Mutating a minibinder against a bacterial DUF7716 protein

Our target was a bacterial DUF7716 domain-containing protein, or possibly one domain of it: MNLDKFYRRKISISEVIDCARLFNDDDTDKFAKFPYIYISSDEDESILDLETVCYLDNGPKIMDGKEVFPDFVNENGLDILCSGDVFMDVYDDLDERYPNFTKDQFIDALNYYMDNDDYIEF

We started from this 64-residue minibinder: MEKVLERALREMYFDLLDFGISEEEAERLIDETYEEAIAKKFKKPKAMEEYLRKTAVEIIKAAQ

The predicted pose of the binder on its target:
Amino acid sequence: MNLDKFYRRKISISEVIDCARLFNDDDTDKFAKFPYIYISSDEDESILDLETVCYLDNGPKIMDGKEVFPDFVNENGLDILCSGDVFMDVYDDLDERYPNFTKDQFIDALNYYMDNDDYIEF
Amino acid sequence: MEKVLERALREMYFDLLDFGISEEEAERLIDETYEEAIAKKFKKPKAMEEYLRKTAVEIIKAAQ
Repeated sequence: MNLDKFYRRKISISEVIDCARLFNDDDTDKFAKFPYIYISSDEDESILDLETVCYLDNGPKIMDGKEVFPDFVNENGLDILCSGDVFMDVYDDLDERYPNFTKDQFIDALNYYMDNDDYIEF
Repeated sequence: MEKVLERALREMYFDLLDFGISEEEAERLIDETYEEAIAKKFKKPKAMEEYLRKTAVEIIKAAQ
């Protein structure tokens, strides 16, 4: 699994879903974590679509008694859109219950989960 | 949210151990943090994750 080439550059949520498929299909490292997804602080995150521009990077760490974000995130005025855990929880649920789900179904499920803390039912 | 909460608490636990907090104290702090998180009735997973990260920061500051 080689998601590093997608880090720290403009990508769409559609492309992040492709990354999630690669991550899910690669079970060689069970301790691997899906990256955090960031969005510009200026963007409206209330409703996401497949063309929403975002960025992948490592999550925040706790260092010296404070929360530390990656330099790229700070330098580019980014905020957390979604943790890798949340993104992959939605992915795993759809993969289990609706294994041929479309990207349109995924984005509906992600928006629903982020607003309702529940898995969507189609 | 339960799965996300469990993973976030597990990360917090290991952050506390890495800082040097004992296993017994870290377990107690995680149990207390779980109870507090449930009581807050977060509606959005992102808000819960942010709360847990800030709680971990505060615990570590107090132990310094």

The site was largely acidic. The binder's first helix lay by the target's Asp85, Val86, Asp89 and Lys33. Its third helix ran from the target's Tyr113, Met114 and Asp117, past Ser83, to a stretch bearing Ile62, Gly65 and Glu67. Every structure and binding outcome here came from computation, and none was measured.

1. With Lys3→Arg, Ala8→Ser and Lys41→Gly in place, the binder was predicted to outperform the starting design. It settled differently, with position 3 moving from the target's Asp89 to Asp92, perhaps helped by arginine's reach. Ser8 grazed the target's Asp85, while position 41 stayed clear. The binder's Met1 traded the target's Asp117 for Tyr119, its Arg10 gained a hydrogen bond to the target's Lys30 backbone, and its Arg7 lost a salt bridge to Asp89. No single mutation could be credited, and all three went into the running best.

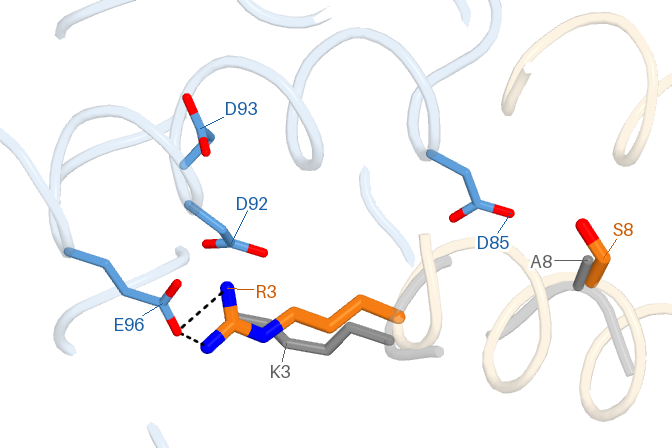
Lys3→Arg and Ala8→Ser near the target's Asp85, Asp92, Asp93 and Glu96, with the old binder overlaid on the new pose, old side chains gray, new ones orange and target residues blue. Here and below, any dashes link polar atoms that lie close in one sampled model; the text counts only contacts that most of the models share.

2. Glu2→Arg, Lys54→Gln and Lys61→Arg gave what was likely a far poorer binder than the running best. No reliable complex emerged. Of the original residues, only Lys61 had touched the target consistently, at Gly65, so the contacts did little to explain the drop.

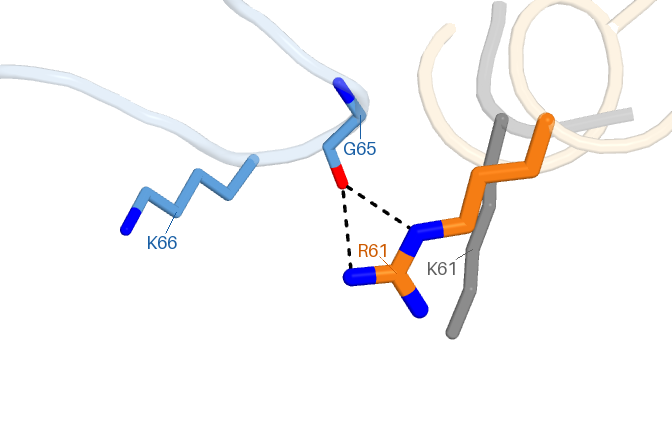
Lys61→Arg beside the target's Gly65 and Lys66.

3. Asp15→Glu and Lys44→Glu left the binder's predicted hold far looser than that of the running best. Asp15 had rested against the target's Ile62, and Lys44 against its Asp117. The new placement was uncertain, but turning a positive charge negative beside an aspartate plausibly caused repulsion.

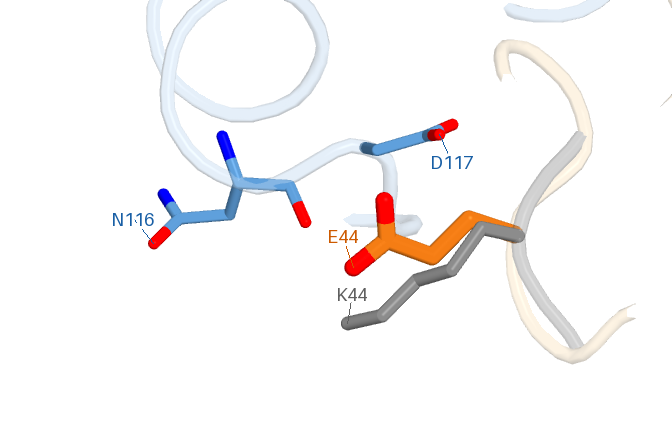
Lys44→Glu near the target's Asn116 and Asp117, overlaid on the earlier pose.

4. The Asp15→Val, Lys61→Ile variant was expected to bind much less tightly than the running best. It could not be placed with confidence. Valine might seem a natural partner for the target's Ile62, but both new residues branch close to the backbone, which helices tend to disfavor. Isoleucine also lacked the flexible chain that Lys61 had laid against the target's Gly65.

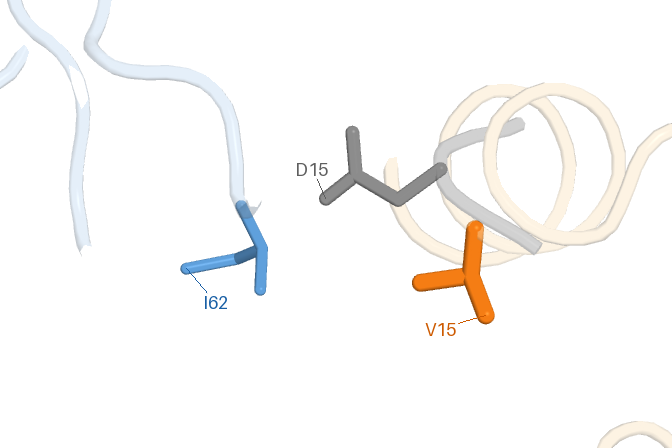
Asp15→Val beside the target's Ile62.

5. With Glu2→Arg, Arg7→Asn and Tyr51→Phe, the binder underperformed the running best in the prediction. Asn7 gave up arginine's salt bridge to the target's Asp92 and hydrogen-bonded to Asp85. The binder's Met1, Arg3 and Val4 gained contacts with the target's Asp89, Met88 and Asp85, respectively, while its Arg10 lost the bond to Lys30 and its Phe14 left the target's Phe31. Positions 2 and 51 made no lasting contact, and this mixed exchange identified no culprit.

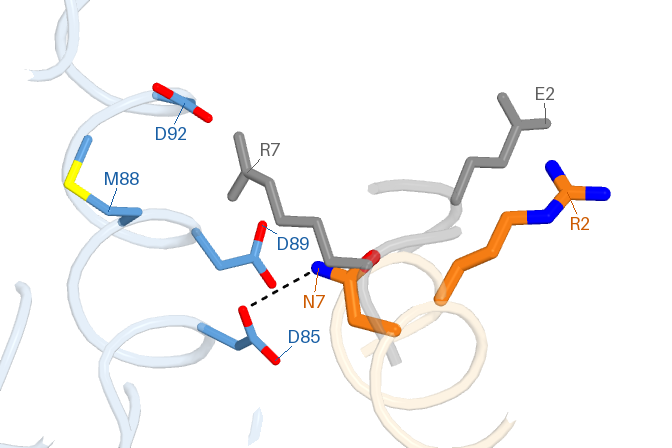
Arg7→Asn and Glu2→Arg, with the target's Asp85, Met88, Asp89 and Asp92.

6. Lys44→Gln and Arg53→Met made for a probably much weaker binder than the running best. The model offered no trustworthy arrangement. Lys44 had sat against the target's Asp117, and Arg53 had formed a salt bridge with its Glu67. Both replacements were neutral, so lost charge pairing was a reasonable suspect.

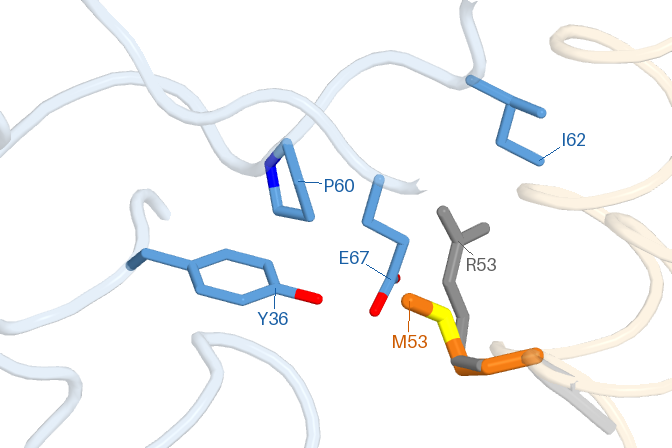
Arg53→Met among the target's Tyr36, Pro60, Ile62 and Glu67, overlaid on the earlier pose.

7. Glu2→Ser and Arg10→Gly loosened the modelled grip relative to the running best. Arg10 had leaned on the target's Phe31 and hydrogen-bonded to the backbone of Lys30 and Ala32. Glycine kept none of this and may also have destabilized the helix, while position 2 remained away from the target. The binder repositioned, and new salt bridges from its Arg7 to the target's Asp85 and Asp89 apparently did not compensate.

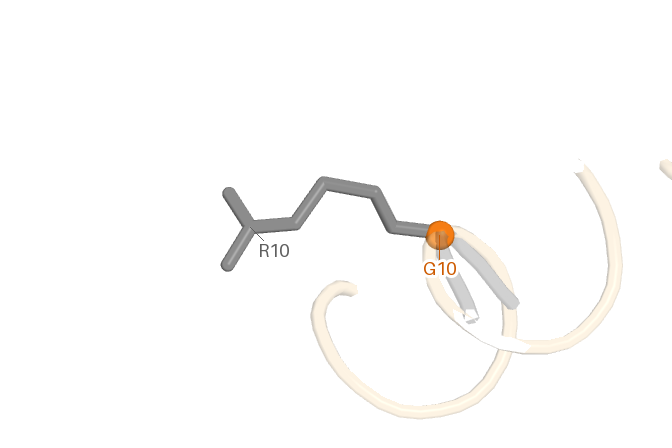
Arg10→Gly, with the old binder overlaid on the new pose and no target residue near enough to draw.

8. The variant carrying Ala47→Gly, Val57→Leu and Lys61→Arg was predicted to bind less tightly than the running best. Yet Gly47 kept the backbone hydrogen bond to the target's Asp117, Leu57 added the target's Lys66 to its neighbors Ile62 and Gly65, and Arg61 gained a hydrogen bond to the Gly65 backbone. These contacts did not explain the decline, although glycine may have weakened the helix.

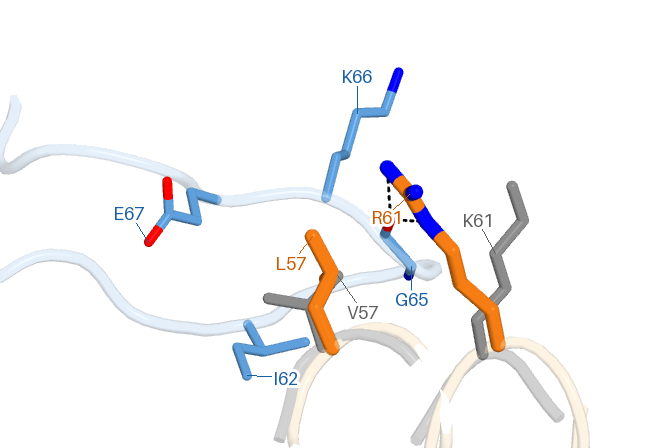
Val57→Leu and Lys61→Arg by the target's Ile62, Gly65, Lys66 and Glu67.

9. Given Ile60→Met and Lys61→Tyr, the binder was computed to fall far short of the running best. Its position on the target became unclear. Ile60 had made a hydrophobic contact with the target's Ile62, and Lys61 had met Gly65. A floppier methionine or a bulky ring may have fitted this stretch poorly.

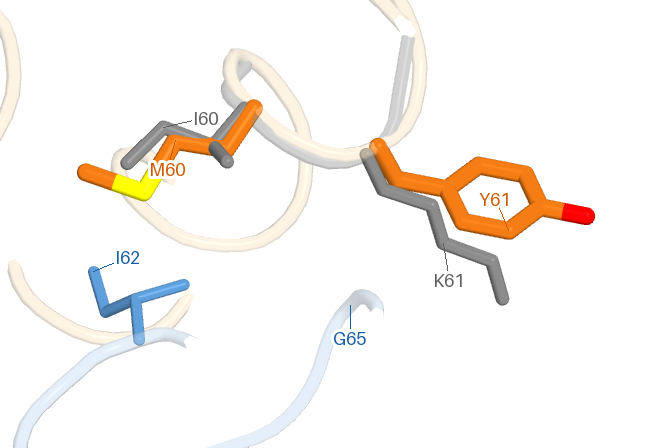
Ile60→Met and Lys61→Tyr near the target's Ile62 and Gly65, overlaid on the earlier pose.

10. Glu11→Leu and Phe14→Tyr likely produced a far poorer binder than the running best. No convincing complex formed. Leucine removed Glu11's like-charge clash with the target's Asp85, but also its salt bridge to Lys33, which may have mattered more. Tyrosine, meanwhile, added a hydroxyl to the ring that had met the target's Phe31.

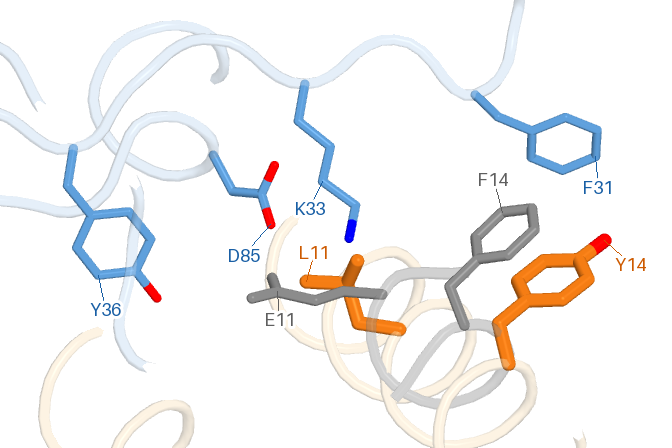
Glu11→Leu and Phe14→Tyr with the target's Phe31, Lys33, Tyr36 and Asp85.

11. Glu11→Asp and Asp15→Ser greatly weakened the predicted hold compared with the running best. The binding geometry was again unresolved. Aspartate kept the charge but may have been too short to reach the target's Lys33. Serine offered less surface to the target's Ile62, and Asp15 had now been changed in several losing candidates, though never alone.

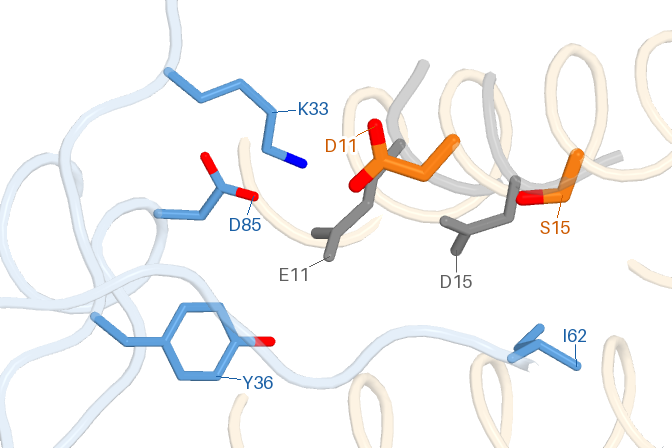
Glu11→Asp and Asp15→Ser with the target's Lys33, Tyr36, Ile62 and Asp85.

12. The Met1→Glu, Phe14→Leu variant was modelled as binding far less tightly than the running best. It found no dependable placement. Met1 had bonded to the target's Tyr119 through its backbone, which glutamate could also do, but the mutation brought negative charge to an acidic surface. Leucine also removed the aromatic pairing with the target's Phe31.

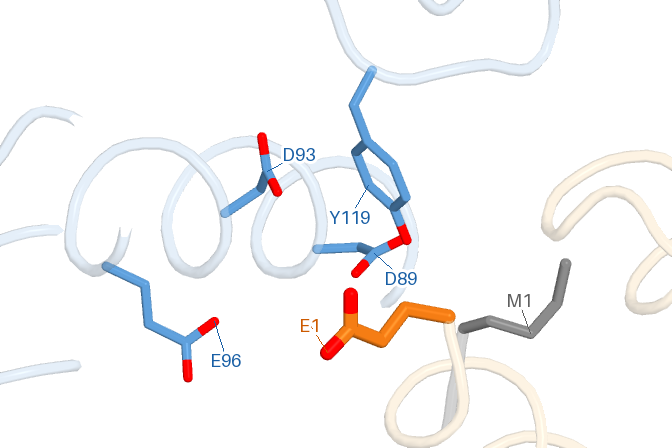
Met1→Glu near the target's Asp89, Asp93, Glu96 and Tyr119.

13. With Arg7→Asn and Tyr51→Phe in place, the binder was predicted to outperform the running best by a wide margin. As in candidate 5, Asn7 exchanged the salt bridge to the target's Asp92 for a hydrogen bond to Asp85, and the neighboring contacts rearranged in the same way. The shorter side chain may have let the helix seat better, but Phe51, away from the target, could have contributed through the fold. Both mutations were carried forward.

Candidate 5 differed only by Glu2→Arg, which therefore turned a large predicted gain into a loss. Contacts did not explain this. One possibility was that glutamate stabilized the start of the helix, where negative charge is favorable, which would also fit the decline with Ser2.

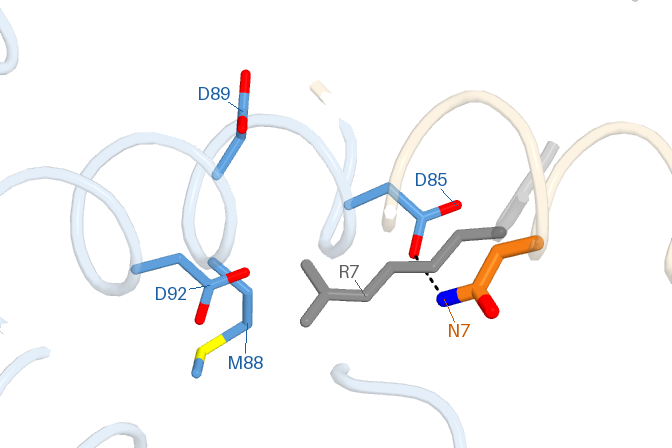
Arg7→Asn with the target's Asp85, Met88, Asp89 and Asp92.

14. Arg3→Ala, Asp15→Leu and Val57→Ile yielded a likely far weaker binder than the new running best. The complex could not be modelled reliably. Arg3 had lain against the target's Met88 and formed a salt bridge with Asp92, a role beyond alanine. The other two mutations added hydrophobic bulk beside the target's Ile62, possibly crowding it.

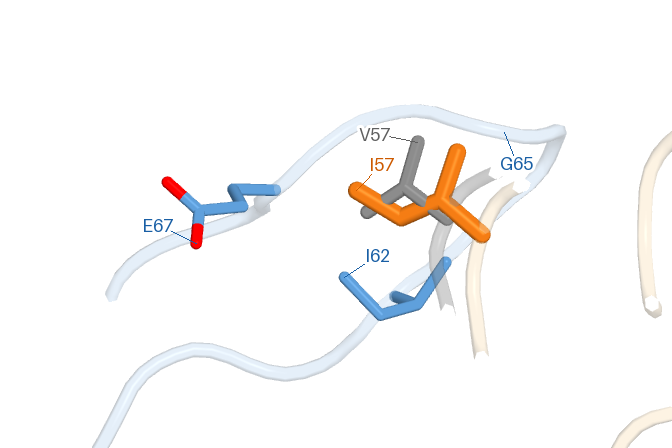
Val57→Ile by the target's Ile62, Gly65 and Glu67.

15. Arg10→Leu, Lys44→Ile and Ala56→Thr left the expected hold much looser than that of the running best. No clear binding mode remained. Arg10 had covered the target's Phe31, and Ala56 had just brushed its Ile62. Isoleucine, like glutamate and glutamine before it, removed the positive charge beside the target's Asp117, a plausible shared cost.

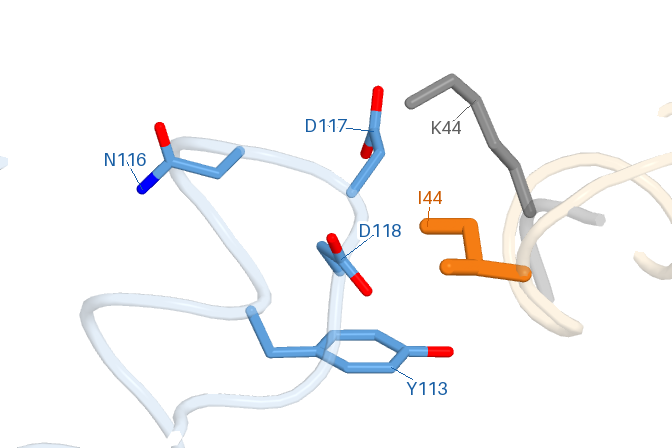
Lys44→Ile near the target's Tyr113, Asn116, Asp117 and Asp118.

16. The Arg10→Lys, Glu49→Leu, Arg53→Ala variant was predicted to bind far less tightly than the running best. Its placement was doubtful. Lysine kept the charge but lacked arginine's flat end for the target's Phe31. Leucine relieved Glu49's repulsion with the target's Asp85 but could not hydrogen-bond to Ser83. Alanine, like methionine earlier, could not bridge to the target's Glu67. Any of these might have contributed.

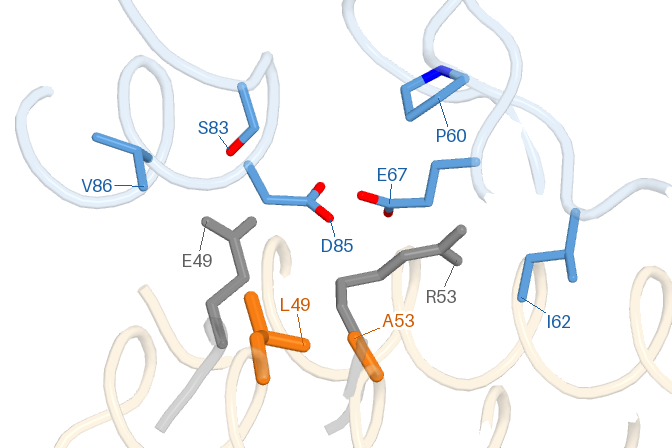
Arg53→Ala and Glu49→Leu with the target's Pro60, Ile62, Glu67, Ser83, Asp85 and Val86, overlaid on the earlier pose.

The overall best was candidate 13, carrying Lys3→Arg, Arg7→Asn, Ala8→Ser, Lys41→Gly and Tyr51→Phe. It had a confidently modelled interface and was predicted to bind far better than the start: MERVLENSLREMYFDLLDFGISEEEAERLIDETYEEAIAKGFKKPKAMEEFLRKTAVEIIKAAQ

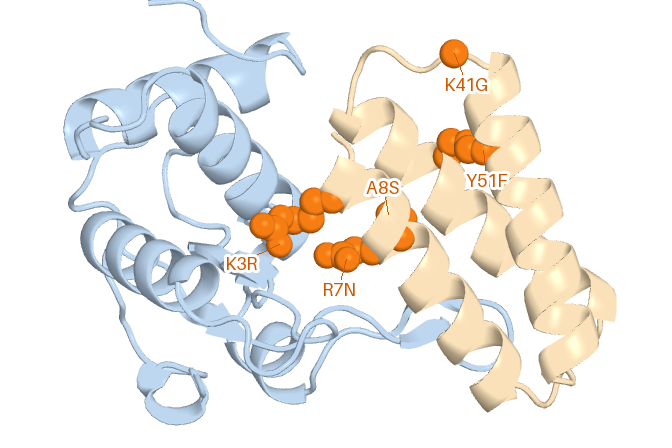
The final complex, with the target pale blue, the binder pale orange and side chains that differ from the start as orange spheres.

So what did this target want? Mutations always came in groups, so most preferences remained inferences. On the binder's first helix, the predictions favored Arg3 against the target's Met88 and Asp92, compact Val4 by Asp85 and Asp89, and a short, neutral hydrogen-bond donor, Asn7, at Asp85. They also favored keeping the binder's Arg10 on the target's Phe31, full-length Glu11 for Lys33, and Asp15 beside Ile62.

Around the third helix, they favored positive side chains at binder positions 44 and 53, facing the target's Asp117 and Glu67, and polar Glu49 for Ser83. The binder's Pro45, Lys46 and Ala47 nestled into the target's Tyr113 to Tyr119 region, partly through backbone hydrogen bonds. Its hydrophobic Val57 and Ile60 covered the target's Ile62, while its flexible Lys61 met Gly65.

The predictions argued against adding negative charge near the target's aspartates, replacing paired charges with hydrophobic residues, and adding bulk around the target's Ile62. The clearest warning was against arginine in place of the binder's Glu2, a position that mattered without any steady contact with the target.